The starting design was an antibody Fv against bacterial 6,7-dimethyl-8-ribityllumazine synthase, an enzyme of riboflavin biosynthesis.

Target sequence: MAVSNLIQPRSRVFAGKRTFTIVASQFNAPYVQGLVNHLTEELRRLAPHGAITLHQVPGAFEIPVVVRELAAKKKADAIIAMAVILKGRTNHAEHLGRSVTDALQRIAVDHGVPVINTVLCLDNETQARERCLQDKINRGTEAARAAVEIASVMSELRRK

Starting design: VH: QVQLVQSGAEVKKPGSSVKVSCKASGYTFTDIASNWVRQAPGQGLEYLGIIYPRTGYTNYNEKFKGRVTITADKSTSTAYMELSSLRSEDTAVYYCARDYSSPKSLILAIEVWGQGTMVTVSS VL: DVVMTQSPLSLPVTLGQPASISCRSSQSVDPRVINNGLYWFQQRPGQSPRRLIYQISNRASGVPDRFSGSGSGTDFTLKISRVEAEDVGVYYCMQELGNHRTFGQGTKLEIK

Modelled complex:
């Protein structure tokens, strides 16, 4: 929130065609489904003529390899990675989240395809409800806005 | 249990407007899109439009754009469809219907229908 | 924009015999694309419609296994393996494409 206030977001409907591709973990399915539902609802509002495709994977660890294959094909205007990792008694969830984040950033830079990272590492189910199911600070909605904006930025950069 | 209960039958004169309500229960109204469909006597189903109550976003069948308005009241979990400049060919049963969602499946189109509201337009 | 064409529009069937209803769309159905799906609905006399089939071939909850859906691209079929008396009604295909939803004209199934 505070960082985004430096550049005010614009809520604009893009009338042309875009392709958005989701790679979603099947682990913690109700929360990931909430992310996907909020994402797709907002994408339909912001890019009503866009195509939205979905690829489901077993867990967060399997997301980067699928994103890499999709990025190499260069068909998506943005790829959205979605997972929910709930922390246990150890720091394994944070380590997994960092590892996936690092891989996704490398893929995006190497292939020149935007990858929106919504692989969430959360403390508990209260956070998961707030971030994935409820409206106020929903990360799926935020991912849609980022995906449409970065797709427009990339499109403008490539016009010349 | 999921229920959609619509307002009662109406008789209207040409040129007037009608507003049909659809009260939802048994699910979180703001999570699921509401649809409106009509059926003239002896005819097929005709789609009118959709509302996403969370955002208020609507999309209408082009045939009815300019005459149909779909709204939602989140505090009462009620969707509304208003049709203006009524003509005799607008005589129909008007249905609300909600999409489907479950913990293990994607949102799917139109699963649960209301009981229908007969709107008769006669001079 | 989307045009859905059903055939036949009237389908008289003998009890216990199979029935087949065709649906053609002017726009291709791609099940990998969210909000690009093909659905079948049943409307019994005097009742609201109910969903039979979603995403081309998946039966909705409570729908008997004698109903099946198939097809790809622009051509789709609803089959009833053995028609029963309670199957009388009108059957509609529908395509969801983005925020648009378009019904076919309907096929009236009757018992001979």
């Amino acid at each position: 929130m505070a960082v985004s206030n430096l550049i005010q977001p614009r809520s604009r409907v893009f009338a042309g065609k875009r392709t958005f591709t989701i790679v979603a973990s099947q682990f913690n399915a109700p929360y990931v489904q909430g992310l996907v539902n909020h994402l797709t609802e907002e994408l339909r509002r912001l890019a009503p003529h866009g195509a939205i495709t979905l690829h489901q994977v077993p867990g967060a660890f399997e997301i980067p390899v699928v994103v890499r294959e999709l990025a190499a094909k260069k068909k998506a205007d943005a790829i959205i990675a979605m997972a929910v990792i709930l922390k246990g008694r150890t720091n394994h969830a944070e380590h997994l989240g960092r590892s996936v984040t690092d891989a996704l950033q490398r893929i995006a830079v190497d292939h020149g395809v935007p990858v929106i990272n919504t692989v969430l590492c959360l403390d508990n189910e209260t956070q998961a409800r707030e971030r994935c199911l409820q409206d106020k600070i929903n990360r799926g909605t935020e991912a849609a806005r980022a995906a449409v904006e970065i797709a427009s930025v990339m499109s403008e950069l490539r016009r010349k | 249990q999921v229920q959609l209960v619509q307002s009662g039958a109406e008789v209207k004169k040409p040129g007037s407007s009608v507003k049909v309500s659809c009260k939802a229960s048994g699910y979180t109204f703001t999570d699921i899109a509401s649809n409106w469909v009509r059926q003239a006597p002896g005819q097929g189903l005709e789609y009118l439009g959709i509302i996403y109550p969370r955002t208020g976003y609507t999309n209408y069948n082009e045939k009815f754009k300019g005459r149909v308005t779909i709204t939602a009241d989140k505090s009462t979990s009620t969707a509304y469809m208003e049709l203006s400049s009524l003509r005799s060919e607008d005589t129909a049963v008007y249905y609300c219907a909600r999409d489907y969602s479950s913990p293990k499946s994607l949102i799917l189109a139109i699963e649960v229908w209301g009981q229908g509201t007969m709107v008769t337009v006669s001079s | 924009d989307v045009v859905m064409t059903q055939s036949p529009l009237s389908l008289p069937v003998t009890l216990g015999q199979p029935a087949s209803i065709s649906c053609r769309s002017s726009q291709s159905v791609d099940p990998r694309v969210i909000n690009n799906g093909l659905y079948w609905f049943q409307q019994r006399p005097g009742q609201s419609p109910r969903r039979l089939i979603y995403q081309i071939s998946n039966r909705a909850s409570g729908v008997p296994d004698r109903f099946s859906g198939s097809g790809s691209g622009t051509d789709f079929t609803l089959k009833i393996s053995r028609v029963e008396a309670e199957d009388v009604g009108v059957y509609y295909c529908m395509q969801e494409l983005g925020n648009h939803r378009t019904f076919g004209q309907g096929t009236k199934l009757e018992i001979k």

All structures and binding changes came from computational prediction, and none was measured. Residues were numbered sequentially along each chain, without an antibody numbering scheme.

The Fv sat across a target helix and the neighbouring strand. On the helix, heavy-chain Tyr52 lay against target Glu41 and Arg44, and heavy-chain Tyr57 against target Arg45. Heavy-chain Arg54 reached target His38, Glu41 and the loop residue Asp135. Light-chain Asn35, Asn99 and the like-charged Arg101 surrounded target Arg44. On the strand, light-chain Ile34 met target Ile52 and Leu54, and heavy-chain Leu106 also touched that leucine.

## Design 1

The mutation was leucine in place of light-chain Ile34, a CDR-L1 residue that shared a backbone hydrogen bond with target Ile52 and rested against it and target Leu54. The change was predicted to help binding, and this design became the parent.

Leucine kept those contacts. Next door, light-chain Asn35 traded its hydrogen bond to target Arg44 for bonds to the backbone of target Gly50 and Ile52, and settled against the latter. Closer pairing with the strand may explain the gain.

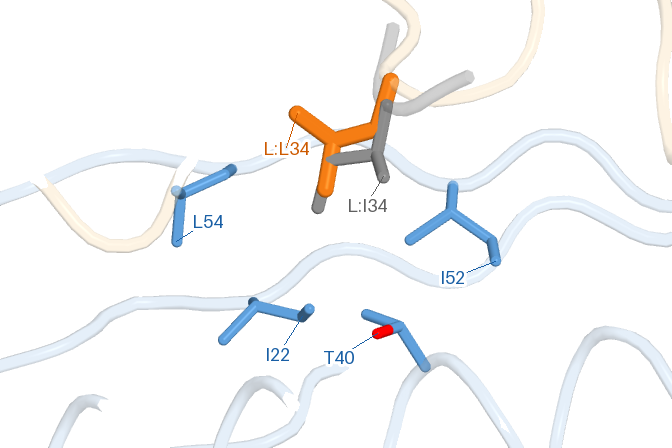
Leucine (orange) in place of light-chain Ile34 (gray), with target Ile22, Thr40, Ile52 and Leu54 in blue. Throughout, dashed lines are the polar contacts of just the one model drawn; the text goes by what most predictions agree on, which may be fewer bonds.

## Design 2

Glutamate went in place of heavy-chain Ile107, which leaned on target Asn37 from CDR-H3. The parent was expected to be by far the better binder.

The variant could not be placed reliably on the target. Putting a charge where a hydrophobic side chain had covered a neutral residue probably carried an uncompensated cost of shedding water.

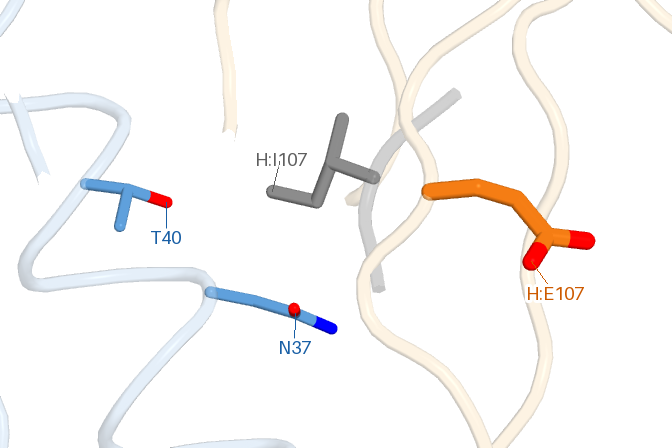
Glutamate in place of heavy-chain Ile107, with target Asn37 and Thr40.

## Design 3

This design had lysine in place of heavy-chain Tyr52 and valine in place of light-chain Asn35. The tyrosine had covered target Glu41 and Arg44, and the asparagine had bonded to the backbone of target Gly50 and Ile52. The target was predicted to be held much more weakly than by the parent.

No dependable pose emerged. Valine's side chain cannot form hydrogen bonds, and lysine might repel target Arg44, so either could have been responsible.

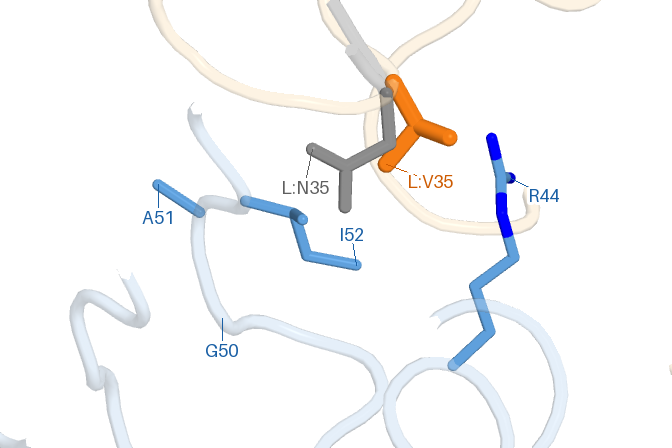
Valine in place of light-chain Asn35, overlaid on the parent's pose, with target Arg44, Gly50, Ala51 and Ile52.

## Design 4

Aspartate in place of heavy-chain Tyr57, which lay along target Arg45, came with arginine in place of light-chain Glu96, which in the parent formed a salt bridge with target Arg44. The computed result was a large loss of binding.

The binding mode was uncertain. Reversing the charge beside target Arg44 plausibly turned attraction into repulsion, though losing the aromatic ring may also have mattered.

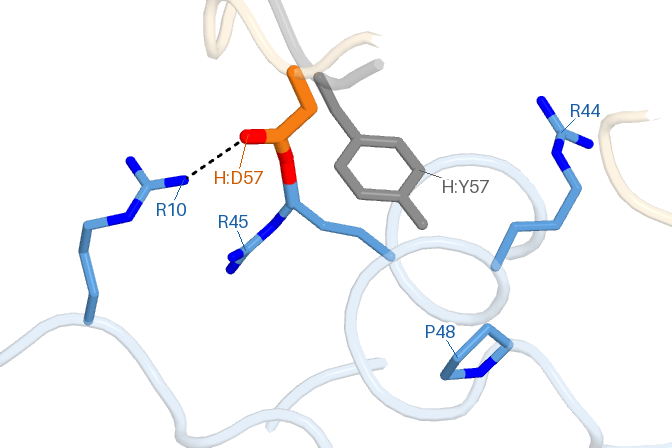
Aspartate in place of heavy-chain Tyr57, with target Arg10, Arg44, Arg45 and Pro48.

## Design 5

The mutations were arginine in place of heavy-chain Tyr57 and alanine in place of light-chain Arg32. The former site contacted target Arg45, while the latter only grazed target Ile52, Thr53 and Leu54. Against the parent, modelled binding was far weaker.

There was no trustworthy complex to inspect. Repulsion between the new arginine and target Arg45 seemed a reasonable cause, but the alanine's share was unknown.

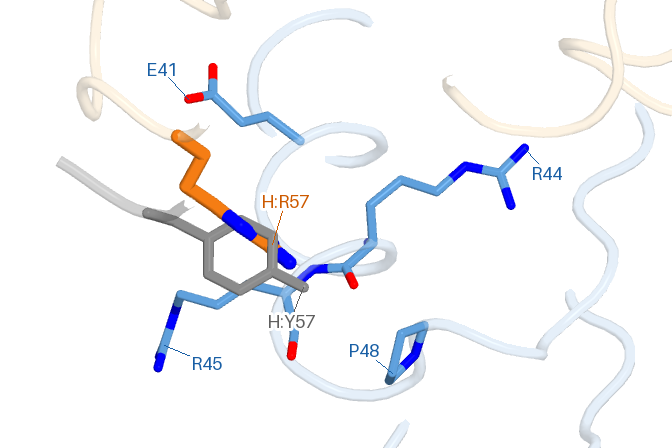
Arginine in place of heavy-chain Tyr57, with target Glu41, Arg44, Arg45 and Pro48.

## Design 6

Arginine was tried in place of light-chain Asn35, the hydrogen-bond partner of the target backbone at Gly50 and Ile52. It was predicted to hinder binding severely relative to the parent.

The Fv found no convincing position. A long, positive side chain probably could not reproduce the short amide's bonds, especially with target Arg44 nearby.

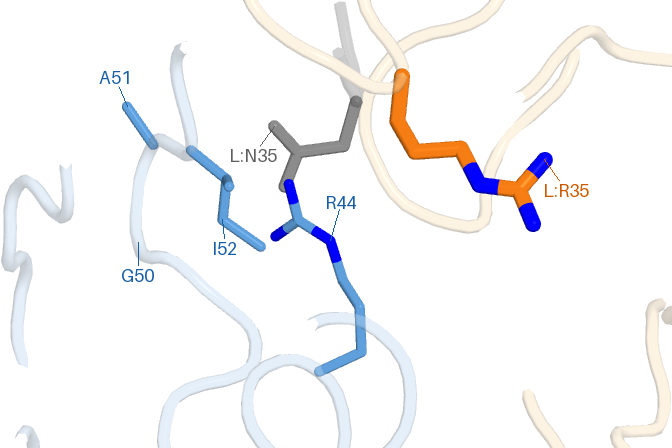
Arginine in place of light-chain Asn35, with target Arg44, Gly50, Ala51 and Ile52.

## Design 7

Arginine in place of heavy-chain Tyr52 was combined with isoleucine in place of light-chain Asn99. The tyrosine had rested on target Glu41 and Arg44, and the asparagine had bonded to that arginine's backbone. In the prediction, the parent remained much the better binder.

New contacts could not be assigned with confidence. Added positive charge near target Arg44, the missing amide, or both may have been to blame.

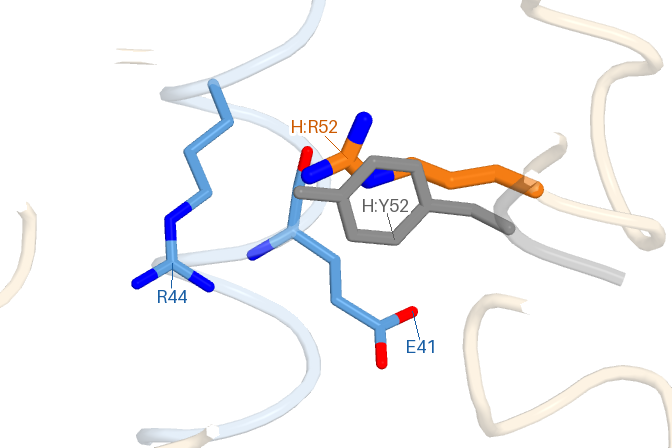
Arginine in place of heavy-chain Tyr52, with target Glu41 and Arg44.

## Design 8

Serine went in place of heavy-chain Thr55, and asparagine in place of light-chain Arg32. Both old residues were peripheral, the first brushing target Glu41 and Arg45 and the second target Ile52 to Leu54. The target was expected to be held more tightly, and both mutations passed into the new parent.

The new residues were equally peripheral, so the contacts did not explain the gain, and neither mutation could be credited alone.

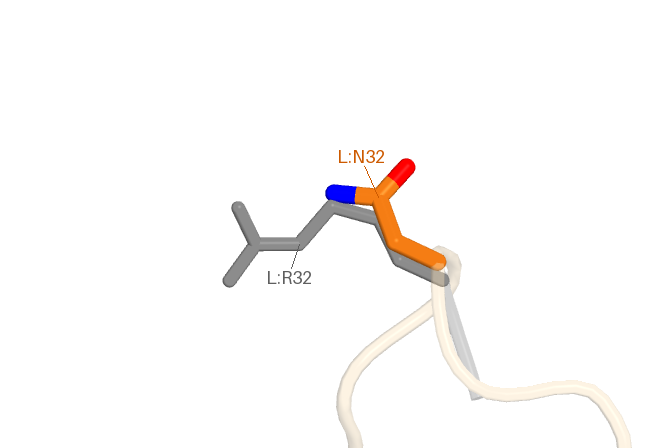
Asparagine in place of light-chain Arg32, with no target residue near enough to be drawn.

## Design 9

This design carried glutamine in place of heavy-chain Tyr57, the partner of target Arg45, and tryptophan in place of light-chain Asn35, which bonded to target Gly50 and Ile52. The predicted outcome was a heavy loss against the parent.

Glutamine made only glancing contact. Tryptophan pressed against target Thr40, Arg44 and Ile52 but lacked the bonds to the backbone. Light-chain Glu96 and Asn99 lost their links to target Arg44, and light-chain Val33 came off target Ala51, although heavy-chain Leu106 reached target Gln56. The new packing apparently could not replace the polar network.

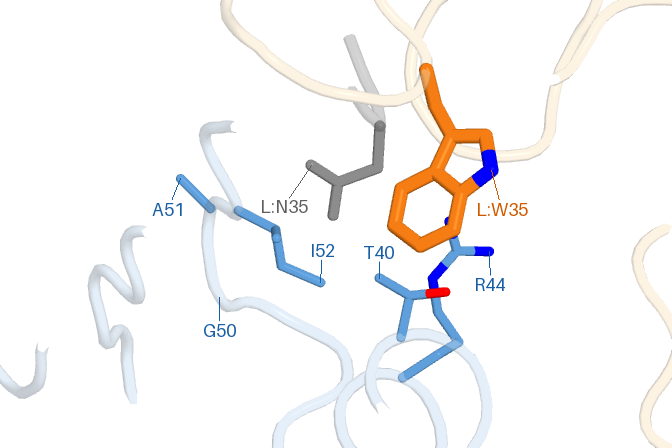
Tryptophan in place of light-chain Asn35, with target Thr40, Arg44, Gly50, Ala51 and Ile52.

## Design 10

The light chain received isoleucine in place of Val33 and tyrosine in place of Asn99. The valine had sat on target Ala51 and Thr53, and the asparagine had bonded to both backbone and side chain of target Arg44. Compared with the parent, computed binding was much weaker.

The pose was unresolved. Both replacements were larger and may have crowded the interface.

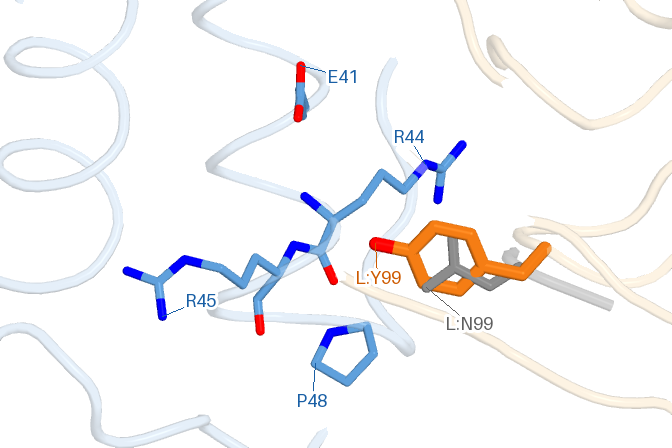
Tyrosine in place of light-chain Asn99, with target Glu41, Arg44, Arg45 and Pro48.

## Design 11

Histidine in place of heavy-chain Tyr57, which contacted target Arg45, accompanied glutamate in place of light-chain Leu34, which lay on target Ile52 and Leu54. The pair was predicted to hinder the parent's binding greatly.

Histidine still met target Arg45. Glutamate kept its hold on target Ile52 and gained a salt bridge with target Arg44, but left target Leu54. Light-chain Asn35 lost target Ile52, and heavy-chain Arg54 no longer packed against target Glu41. The added bridge seemed insufficient to offset these losses, though histidine may have contributed to the decline.

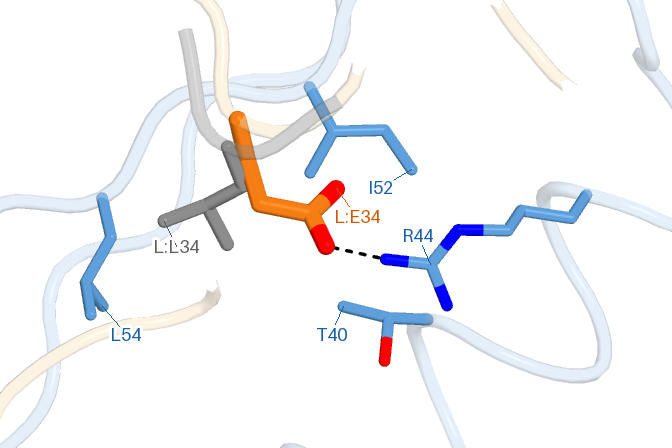
Glutamate in place of light-chain Leu34, with target Thr40, Arg44, Ile52 and Leu54.

## Design 12

Asparagine was put in place of heavy-chain Arg54, which hydrogen-bonded to target His38 and formed salt bridges with target Glu41 and Asp135. The parent was modelled as the far better binder.

The shorter, neutral residue scarcely reached any of them. Light-chain Asn35 also stopped packing against target Ile52, and light-chain Gly98 lost its bond to target Arg44. The acidic patch most likely needed arginine's reach and charge.

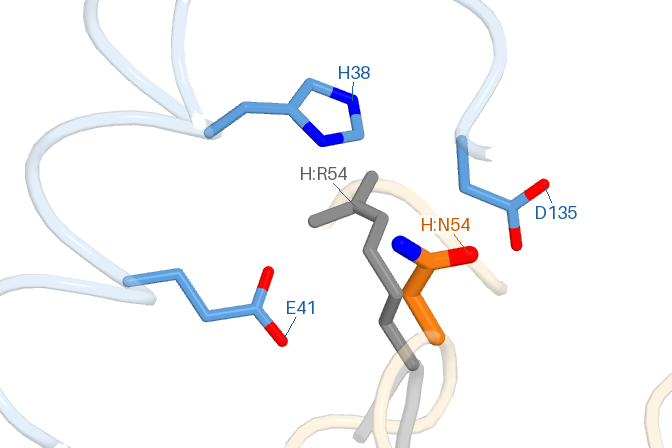
Asparagine in place of heavy-chain Arg54, with target His38, Glu41 and Asp135.

## Design 13

Isoleucine went in place of both heavy-chain Leu106 and light-chain Leu34, the latter a return to the starting residue. The heavy-chain leucine had touched target Gln33, Val36 and Leu54, and the light-chain one target Ile52 and Leu54. This design was predicted to outperform the parent, and both mutations were kept.

Both isoleucines made less contact, though the light-chain one retained its backbone bond and packing with target Ile52. Meanwhile, heavy-chain Ser105 settled on target Gln33 and Val36, and the backbone of heavy-chain Lys104 bonded to target Gln56. The gain may have come from a reseated CDR-H3, with neither mutation isolated as the cause.

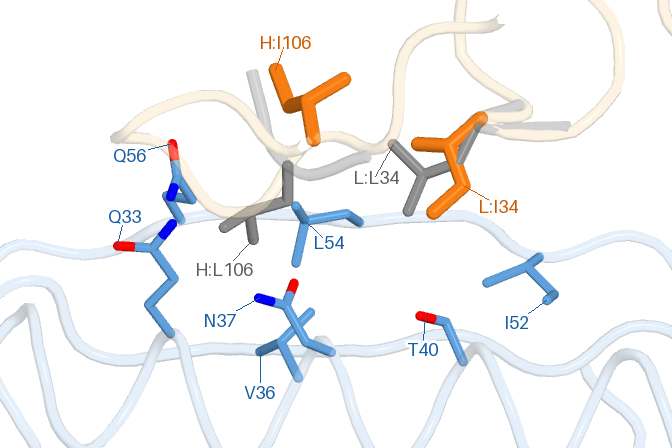
Isoleucine in place of light-chain Leu34 and heavy-chain Leu106, with target residues including Gln33, Val36, Ile52, Leu54 and Gln56.

## Design 14

The mutations were histidine in place of heavy-chain Tyr57, which rested on target Arg45, and tyrosine in place of light-chain Asn32, which skimmed target Ile52 to Leu54. The computed call was a large loss against the parent.

Both new residues behaved like the old ones, and light-chain Asn99 gained contact with target Pro48. The contacts left this result unexplained.

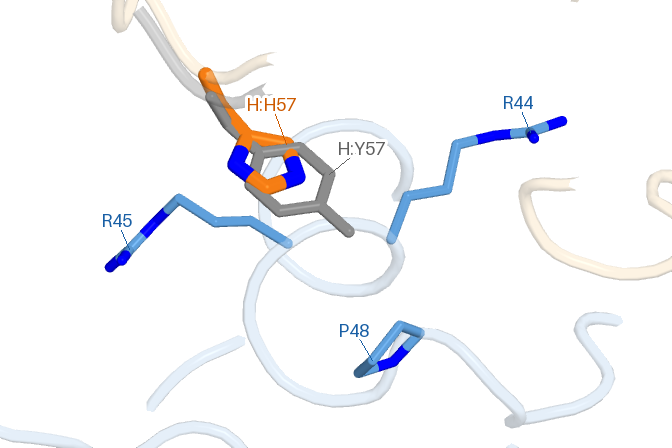
Histidine in place of heavy-chain Tyr57, with target Arg44, Arg45 and Pro48.

## The resulting Fv and its interface

Design 13 was the best overall, with a confidently modelled interface and far better predicted binding than the start. It carried serine in place of heavy-chain Thr55, isoleucine in place of heavy-chain Leu106 and asparagine in place of light-chain Arg32.

Final design: VH: QVQLVQSGAEVKKPGSSVKVSCKASGYTFTDIASNWVRQAPGQGLEYLGIIYPRSGYTNYNEKFKGRVTITADKSTSTAYMELSSLRSEDTAVYYCARDYSSPKSIILAIEVWGQGTMVTVSS VL: DVVMTQSPLSLPVTLGQPASISCRSSQSVDPNVINNGLYWFQQRPGQSPRRLIYQISNRASGVPDRFSGSGSGTDFTLKISRVEAEDVGVYYCMQELGNHRTFGQGTKLEIK

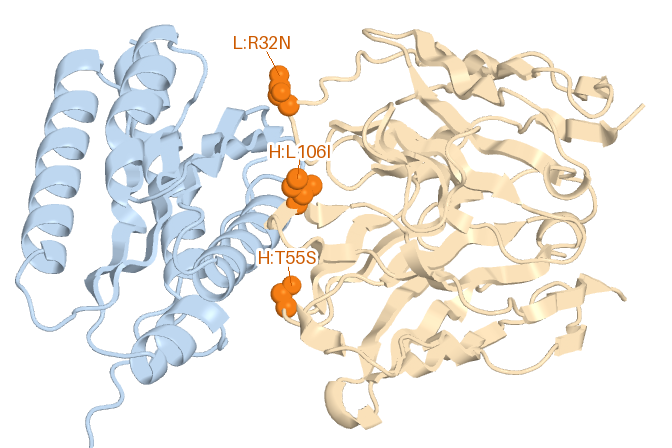
The whole final complex, with the target pale blue, the binder pale orange and side chains that differ from the start as orange spheres.

On the helix, the predictions favored a long, positive side chain at heavy-chain 54 for target Glu41 and nearby Asp135, and a hydrophobic one at heavy-chain 107 over target Asn37. Along the strand, they favored a small amide at light-chain 35 to bond with the target backbone. Single mutations supported each of these.

Largely on the weaker evidence of paired mutations, they favored tyrosines at heavy-chain 52 and 57, an aliphatic residue at light-chain 34 on target Ile52, and light-chain Glu96 and Asn99 around target Arg44. They disfavored extra positive charge near target Arg44 and Arg45, acids at hydrophobic contacts, and bulky replacements for the hydrogen-bonding asparagines. Predicted gains came from subtle changes of shape and from substitutions at the rim that left the polar core in place.